The target was RelE, the toxin of a bacterial addiction module. The site spanned helices and a neighboring strand, where hydrophobic side chains lay among mostly basic ones, and the binder was a nanobody (VHH). Every structure and every statement about binding here came from computation, not from experiment.

Target sequence: MFTVEYSKPARKALKAMPRNSAKLIFEKIEALAVDPFAANNNVRKLTQHPGYRLRVGDWRVVYLVQEEALLIAVVRIASRGDVYQ

Starting nanobody: EVQLVESGGRLVRTGGSLRLSCAASGFTFDIYSMGWFRQAPGKEREVVAAIRATGGRTWHADSVKGRFTISRDNAKNTVYLQMNSLKPEDTAVYYCAAKIGISMRIEDIDYWGQGTQVTVSS

In silico complex, binder last:
């Protein structure tokens, strides 16, 4: 079982979104931490960056898995359609 | 508005017991880890105990292990610190703290209470 830690941007996003969305995202991330490598249609491995992306409704959660530390590091949480530059 | 309001701090004799409470409002309490910190005069604020948002896991500093017990009641949005076998070195202002995540480093705390004074006399 993995533990979960959140970056400052990820925490800011959770604080700014509607409370029901924050609770749902939190619950899905905690459930993911039981086995982050189990088959999951809402998870994709990122191709050009280290890490993974979890879909929760209109939200996307980008995270890293540090296996030796048994740690999931949530890097950012953003709504669908956000553009990266 | 986010509020963390501590209560229960008072003067007590060495060997006595005290229970601190922290009432939380204005945020989604269920997804926050909660902690108690303390700051003695002339010292830096230090973490005393922490409790995770889920699973009921707790952590206590070695200096208070076996004497202090953190707990939470999510139905009441409240976190507690039961303090037993109090010593003069436990004298401090005690602060409630909230954070999304597990690390209770001072620079990473999302919200702080205003503190409650605990004084332990000889």
């Amino acid at each position: 079982m993995f533990t979960v830690e959140y970056s400052k941007p990820a925490r800011k996003a959770l604080k700014a979104m509607p409370r029901n969305s924050a609770k749902l995202i939190f619950e899905k991330i905690e459930a993911l931490a039981v086995d982050p490598f189990a088959a999951n249609n809402n998870v994709r491995k990122l191709t050009q960056h280290p890490g993974y992306r979890l879909r929760v409704g209109d939200w996307r959660v980008v995270y890293l898995v540090q296996e030796e530390a048994l740690l999931i590091a949530v890097v950012r949480i953003a709504s669908r359609g956000d553009v990266y530059q | 508005e986010v509020q963390l309001v501590e209560s229960g701090g008072r003067l007590v004799r060495t060997g006595g017991s005290l229970r601190l409470s922290c009432a939380a409002s204005g945020f989604t309490f269920d997804i926050y880890s909660m902690g108690w910190f303390r700051q003695a005069p002339g010292k830096e604020r230090e973490v005393v105990a922490a409790i995770r948002a889920t699973g009921g896991r707790t952590w206590h500093a070695d200096s208070v292990k076996g004497r202090f017990t953190i707990s939470r009641d999510n139905a009441k949005n409240t976190v507690y610190l039961q303090m037993n076998s109090l010593k003069p070195e436990d004298t401090a202002v005690y602060y409630c703290a909230a954070k999304i995540g597990i690390s209770m480093r001072i620079e990473d705390i999302d919200y702080w209470g205003q503190g409650t004074q605990v004084t332990v006399s000889s």

Numbering is sequential along each chain and follows no antibody scheme. In the starting model, CDR1 and CDR2 covered target Arg19, Lys23 and Phe26. CDR3 set Ile100 against target Tyr6, Arg11 and Leu14, while its Lys99 formed a salt bridge with target Glu5 and its Asp110 paired with target Arg11 and Lys15. Each trial was built on the current lead, initially this design, and compared with it.

Trial 1 combined F27T in CDR1 with I100Q in CDR3. Phe27 had only grazed target Arg19, whereas Ile100 had rested against target Tyr6, Arg11 and Leu14. The variant underperformed badly in silico and was dropped. It could not be placed reliably on the target. A polar amide probably suited Ile100's largely hydrophobic patch poorly, though losing Phe27 may also have mattered.

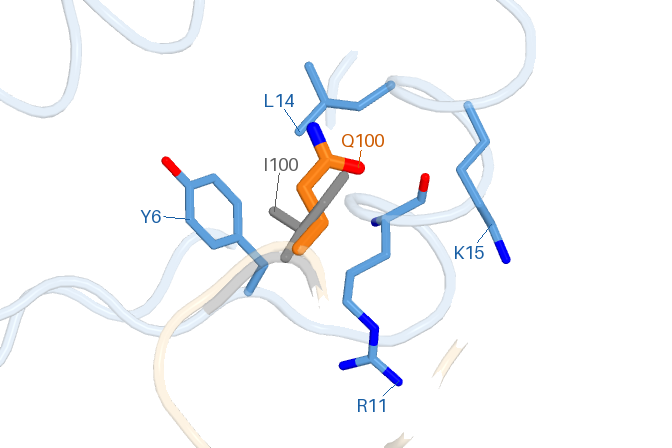
I100Q overlaid on the earlier pose, with the old side chain gray, the new one orange, and target Tyr6, Arg11, Leu14 and Lys15 blue. These views use one predicted model apiece and draw its polar contacts as dashes; some don't hold up in repeat predictions, and the text doesn't count them.

Trial 2 made I31P and Y32F in CDR1, where Ile31 had leaned on target Lys23 and Phe26 and Tyr32 had brushed target Lys15. The pair was predicted to weaken binding greatly. No dependable pose emerged. Proline may have distorted the loop, but its effect could not be separated from the loss of the tyrosine hydroxyl.

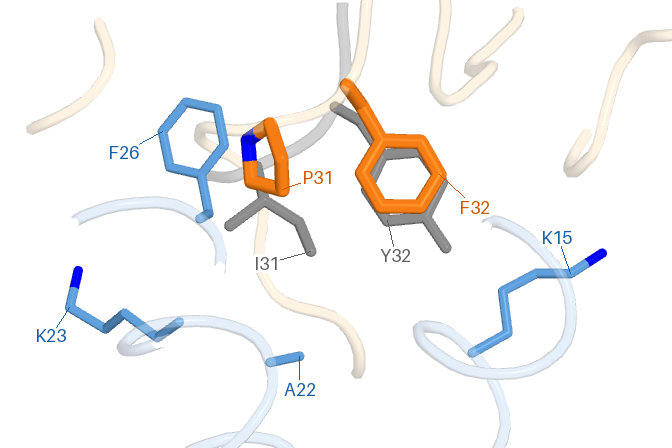
I31P and Y32F with target Lys15, Ala22, Lys23 and Phe26.

Trial 3 paired D30E, lengthening the CDR1 residue that formed a salt bridge with target Lys23, with I100F at the target's Tyr6, Arg11 and Leu14 patch. In silico, it underperformed the current lead by a wide margin. Its placement was uncertain. Since glutamate preserved the charge, a poor fit of the broad aromatic ring seemed the likelier cause.

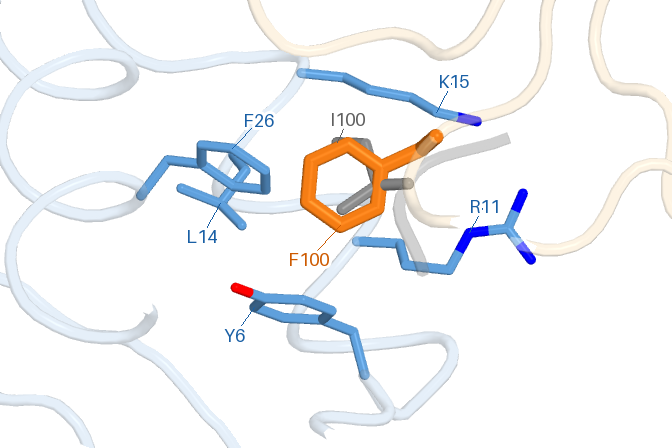
I100F among target Tyr6, Arg11, Leu14, Lys15 and Phe26.

Trial 4 introduced I31F and Y111L. Ile31 had contacted target Lys23 and Phe26, and Tyr111 in CDR3 had lain against target Lys15. Much weaker binding was predicted, and the model settled on no clear arrangement. Crowding at position 31 and reduced cover for the lysine were both plausible reasons.

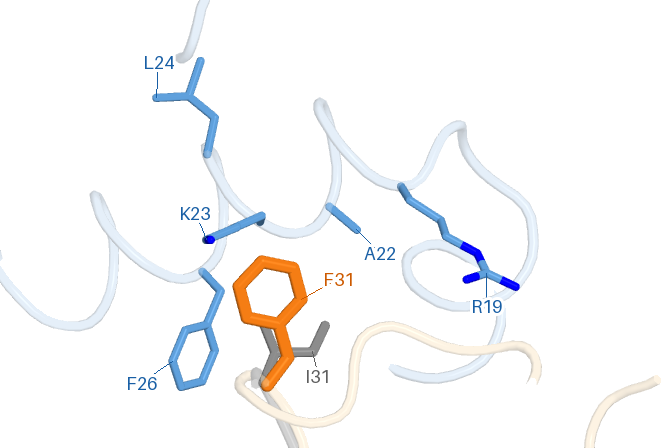
I31F overlaid on the earlier pose, near target Arg19, Ala22, Lys23 and Phe26.

Trial 5 shrank CDR1 side chains through F27T and I31G, removing the ring near target Arg19 and the isoleucine on target Lys23 and Phe26. This design heavily underperformed in silico. New contacts could not be assigned, but glycine offers no side chain for packing, and either mutation could have loosened the loop.

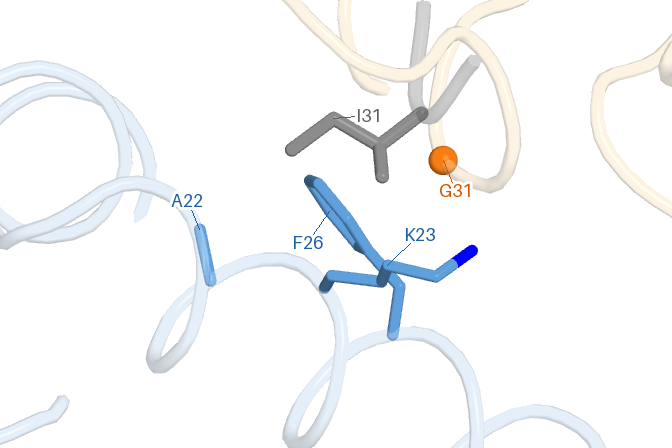
I31G beside target Ala22, Lys23 and Phe26.

Trial 6 tested I31L with I102G. Ile31 had sat on target Lys23 and Phe26, and the backbone of CDR3's Ile102 had hydrogen-bonded to target Glu5. Predicted binding was essentially unchanged, so the starting design remained the current lead. The pose shifted: Leu31 met target Arg19, Ala22 and Lys23, while Gly102 only skimmed the strand. Binder Thr28, Lys99 and Ile100 gained packing on target Arg19, Arg11 and Lys15, respectively, but CDR2 lost its packing on target Phe26, as did Ile100 on target Tyr6. Gains and losses apparently balanced.

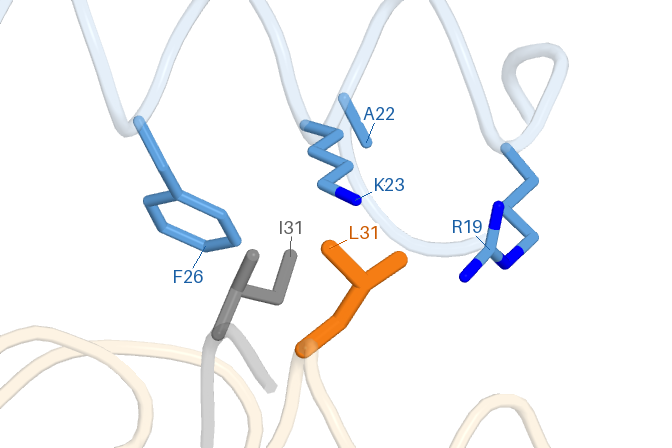
I31L with target Arg19, Ala22, Lys23 and Phe26.

Trial 7 brought in Y32Q and G101Y. Tyr32 had made slight contact with target Lys15, and Gly101 in CDR3 had lightly touched target Val4, Glu5 and Tyr6. The mutations were predicted to weaken binding sharply, and no trustworthy complex was obtained. Glycine may have let the loop approach the strand where a ring had no room.

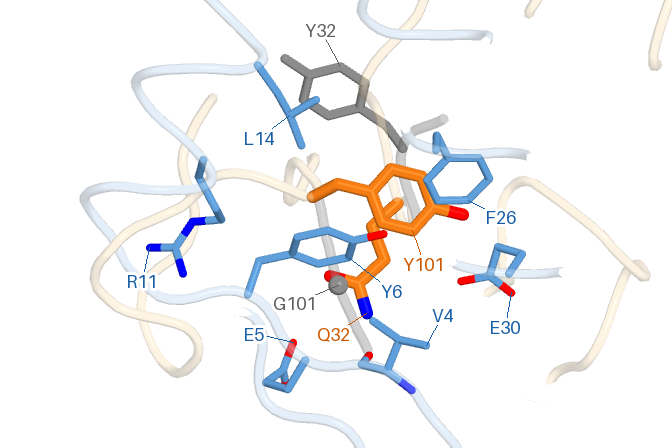
G101Y and Y32Q overlaid on the earlier pose, with target residues including Val4, Glu5, Tyr6 and Phe26.

Trial 8 made the conservative mutations R52K and G101A. Arg52 in CDR2 had just reached target Thr3, and Gly101 had skirted the same strand. The variant underperformed severely in silico, leaving its pose unresolved. As in trial 7, position 101 may have needed glycine, although neither trial changed it alone.

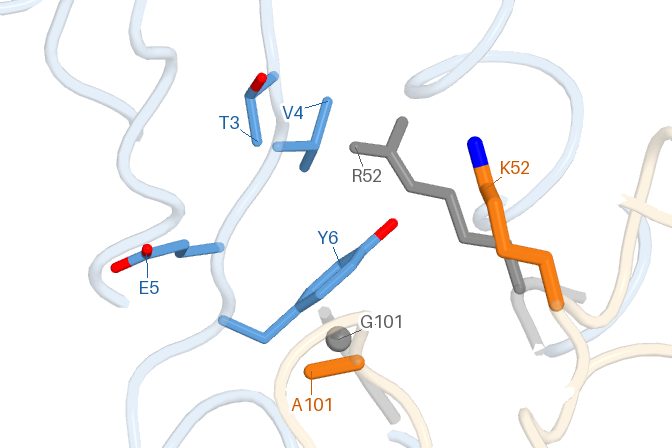
G101A and R52K by target Thr3, Val4, Glu5 and Tyr6.

Trial 9 altered CDR3 with I102V and S103H, where both old residues had made backbone hydrogen bonds to target Glu5. It outperformed the starting design in silico and became the current lead. Val102 kept its backbone bond and added packing against target Thr3, while His103 made only marginal contact with Glu5 in this model. The shorter branched side chain may have fitted the strand better, but the gain belonged to the pair.

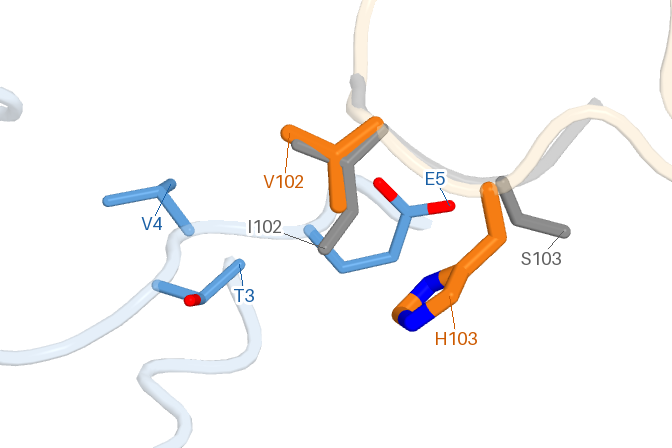
I102V and S103H by target Thr3, Val4 and Glu5.

Trial 10 combined F27R with V102Y. Phe27 had been at the fringe of target Arg19, and Val102 had engaged target Thr3 and Glu5. The prediction was for far weaker binding, with no reliable pose. An arginine near Arg19 could have been repelled, or tyrosine could have been too bulky beside the strand.

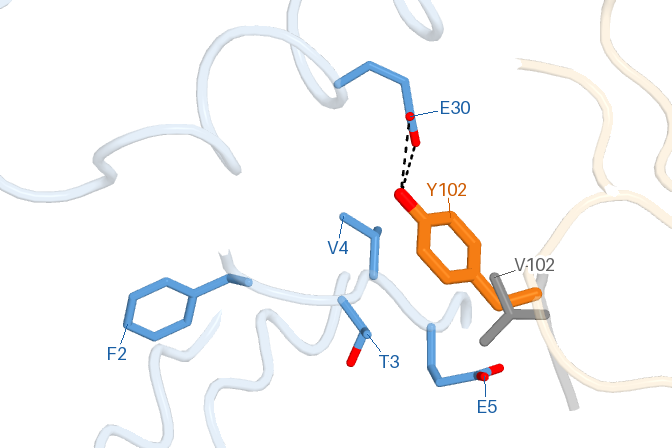
V102Y with target Phe2, Thr3, Val4, Glu5 and Glu30.

Trial 11 made T28L in CDR1 and T54V in CDR2. Thr28 had scarcely touched target Arg19, and Thr54 had rested on target Phe26. Together the mutations were predicted to strengthen binding, and both were carried forward. Leu28 lay against target Arg19, Ala22 and Lys23, and Val54 reached target Glu30 as well as Phe26. Nonpolar side chains probably made better use of the ring and of the hydrocarbon stems of the charged residues.

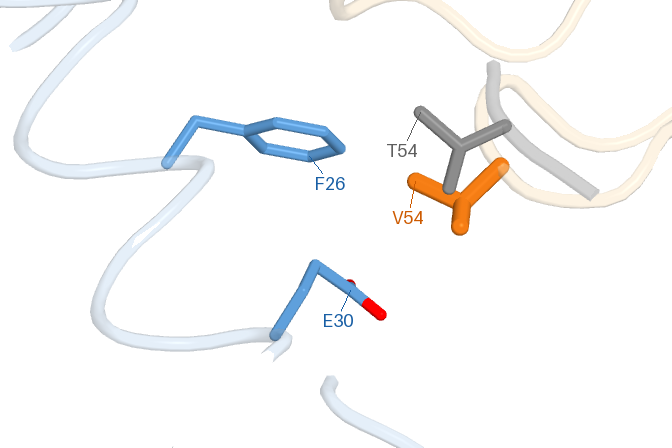
T54V beside target Phe26 and Glu30.

Trial 12 introduced D30S and E107Y. Asp30 had formed a salt bridge with target Lys23, while Glu107 in CDR3 had no consistent target contact. In silico the variant outperformed the current lead, which it replaced. Ser30 only brushed target Phe26, Tyr107 only brushed target Lys8, and binder Lys99 gained packing against target Arg11. These modest contacts did not readily explain the gain, but the salt bridge was dispensable in this combination.

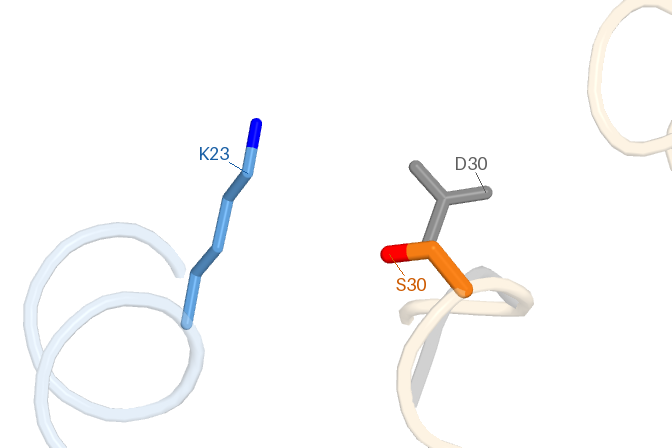
D30S near target Lys23.

Trial 13 tested L28I with I100F. In the current lead, Leu28 contacted target Lys23, and Ile100 still sat on target Tyr6, Arg11 and Leu14. Binding was predicted to weaken drastically. The complex could not be modelled with confidence, echoing trial 3 and suggesting that this patch needed isoleucine's shape as well as its hydrophobicity.

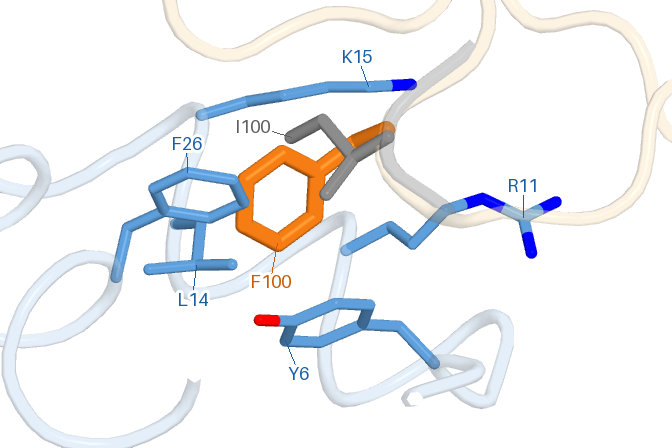
I100F overlaid on the earlier pose, with target Tyr6, Arg11, Leu14, Lys15 and Phe26.

Trial 14 paired I31L with V54N. Both old residues had pressed on target Phe26, and Val54 also on target Glu30. The design greatly underperformed in silico and had no well-defined pose. Leucine had been tolerated in trial 6, albeit in a shifted pose, so the polar asparagine beside Phe26 was the stronger suspect.

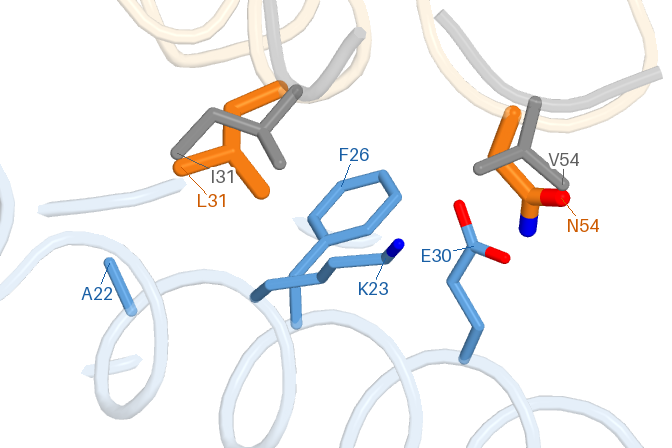
I31L and V54N with target Ala22, Lys23, Phe26 and Glu30.

Trial 15 made F27Q and R52E, replacing residues that had only glanced off target Arg19 and Thr3, respectively. These mutations were predicted to weaken binding substantially. Gln27 hydrogen-bonded to Arg19 and packed against it, as binder Leu28 now also packed there, but binder Gly26 lost its backbone bond to that arginine, and Glu52 found no steady partner. The contacts did not account for so large a loss; Phe27 or Arg52 may have supported the nanobody's own loops.

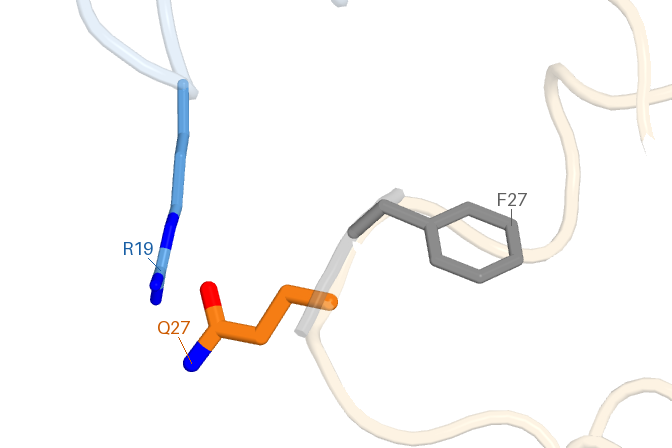
F27Q at target Arg19, with the old binder overlaid on the new pose.

Trial 16 combined I31W with D110Y. Ile31 had lain on target Phe26, and Asp110 in CDR3 had formed salt bridges with target Arg11 and Lys15. The variant underperformed markedly in silico, and its position on the target was undetermined. Tyrosine could not replace the negative charge, and tryptophan may have crowded Phe26.

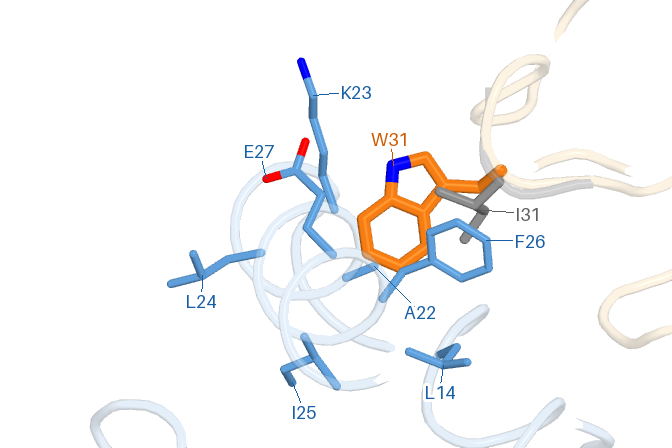
I31W overlaid on the earlier pose, with target residues including Leu14, Ala22, Lys23 and Phe26.

The best design overall came from trial 12 and carried T28L, D30S, T54V, I102V, S103H and E107Y. It far outperformed the starting nanobody in silico. In its confidently predicted interface, binder His103 hydrogen-bonded to target Glu5, and binder Asp108 formed a salt bridge with target Arg11.

Final nanobody: EVQLVESGGRLVRTGGSLRLSCAASGFLFSIYSMGWFRQAPGKEREVVAAIRAVGGRTWHADSVKGRFTISRDNAKNTVYLQMNSLKPEDTAVYYCAAKIGVHMRIYDIDYWGQGTQVTVSS

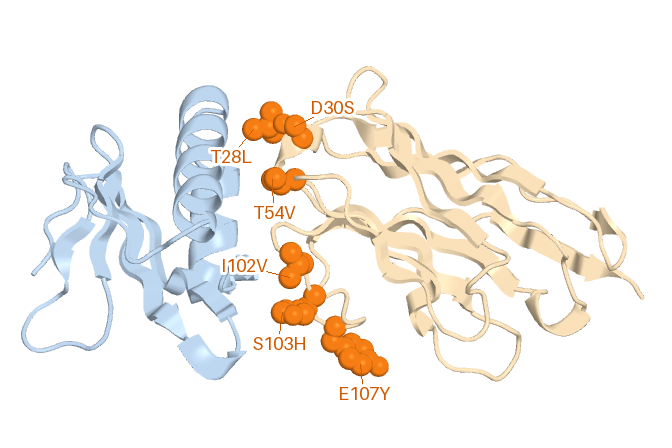
The whole final complex, with the target pale blue, the binder pale orange and side chains that differ from the start as orange spheres.

For this target, the predictions favored modest aliphatic side chains on the binder: Ile100 on target Tyr6, Arg11 and Leu14; Ile31, Ala53 and Val54 around target Phe26; Leu28 along target Lys23; and Val102 against target Thr3. Polar partners completed the site, with acidic Asp108 and Asp110 facing the target's Arg11 and Lys15 patch, Lys99, His103 and the Val102 backbone engaging target Glu5, and the Gly26 backbone holding target Arg19.

The predictions disfavored designs with large aromatic rings at binder positions 31 or 100 to 102, polar amides at 54 or 100, proline or glycine at 31, or no acid at 110. They also favored keeping Phe27, Tyr32, Arg52 and Gly101, despite their faint target contacts. Because mutations always came in pairs, each of these single-position preferences remained an inference.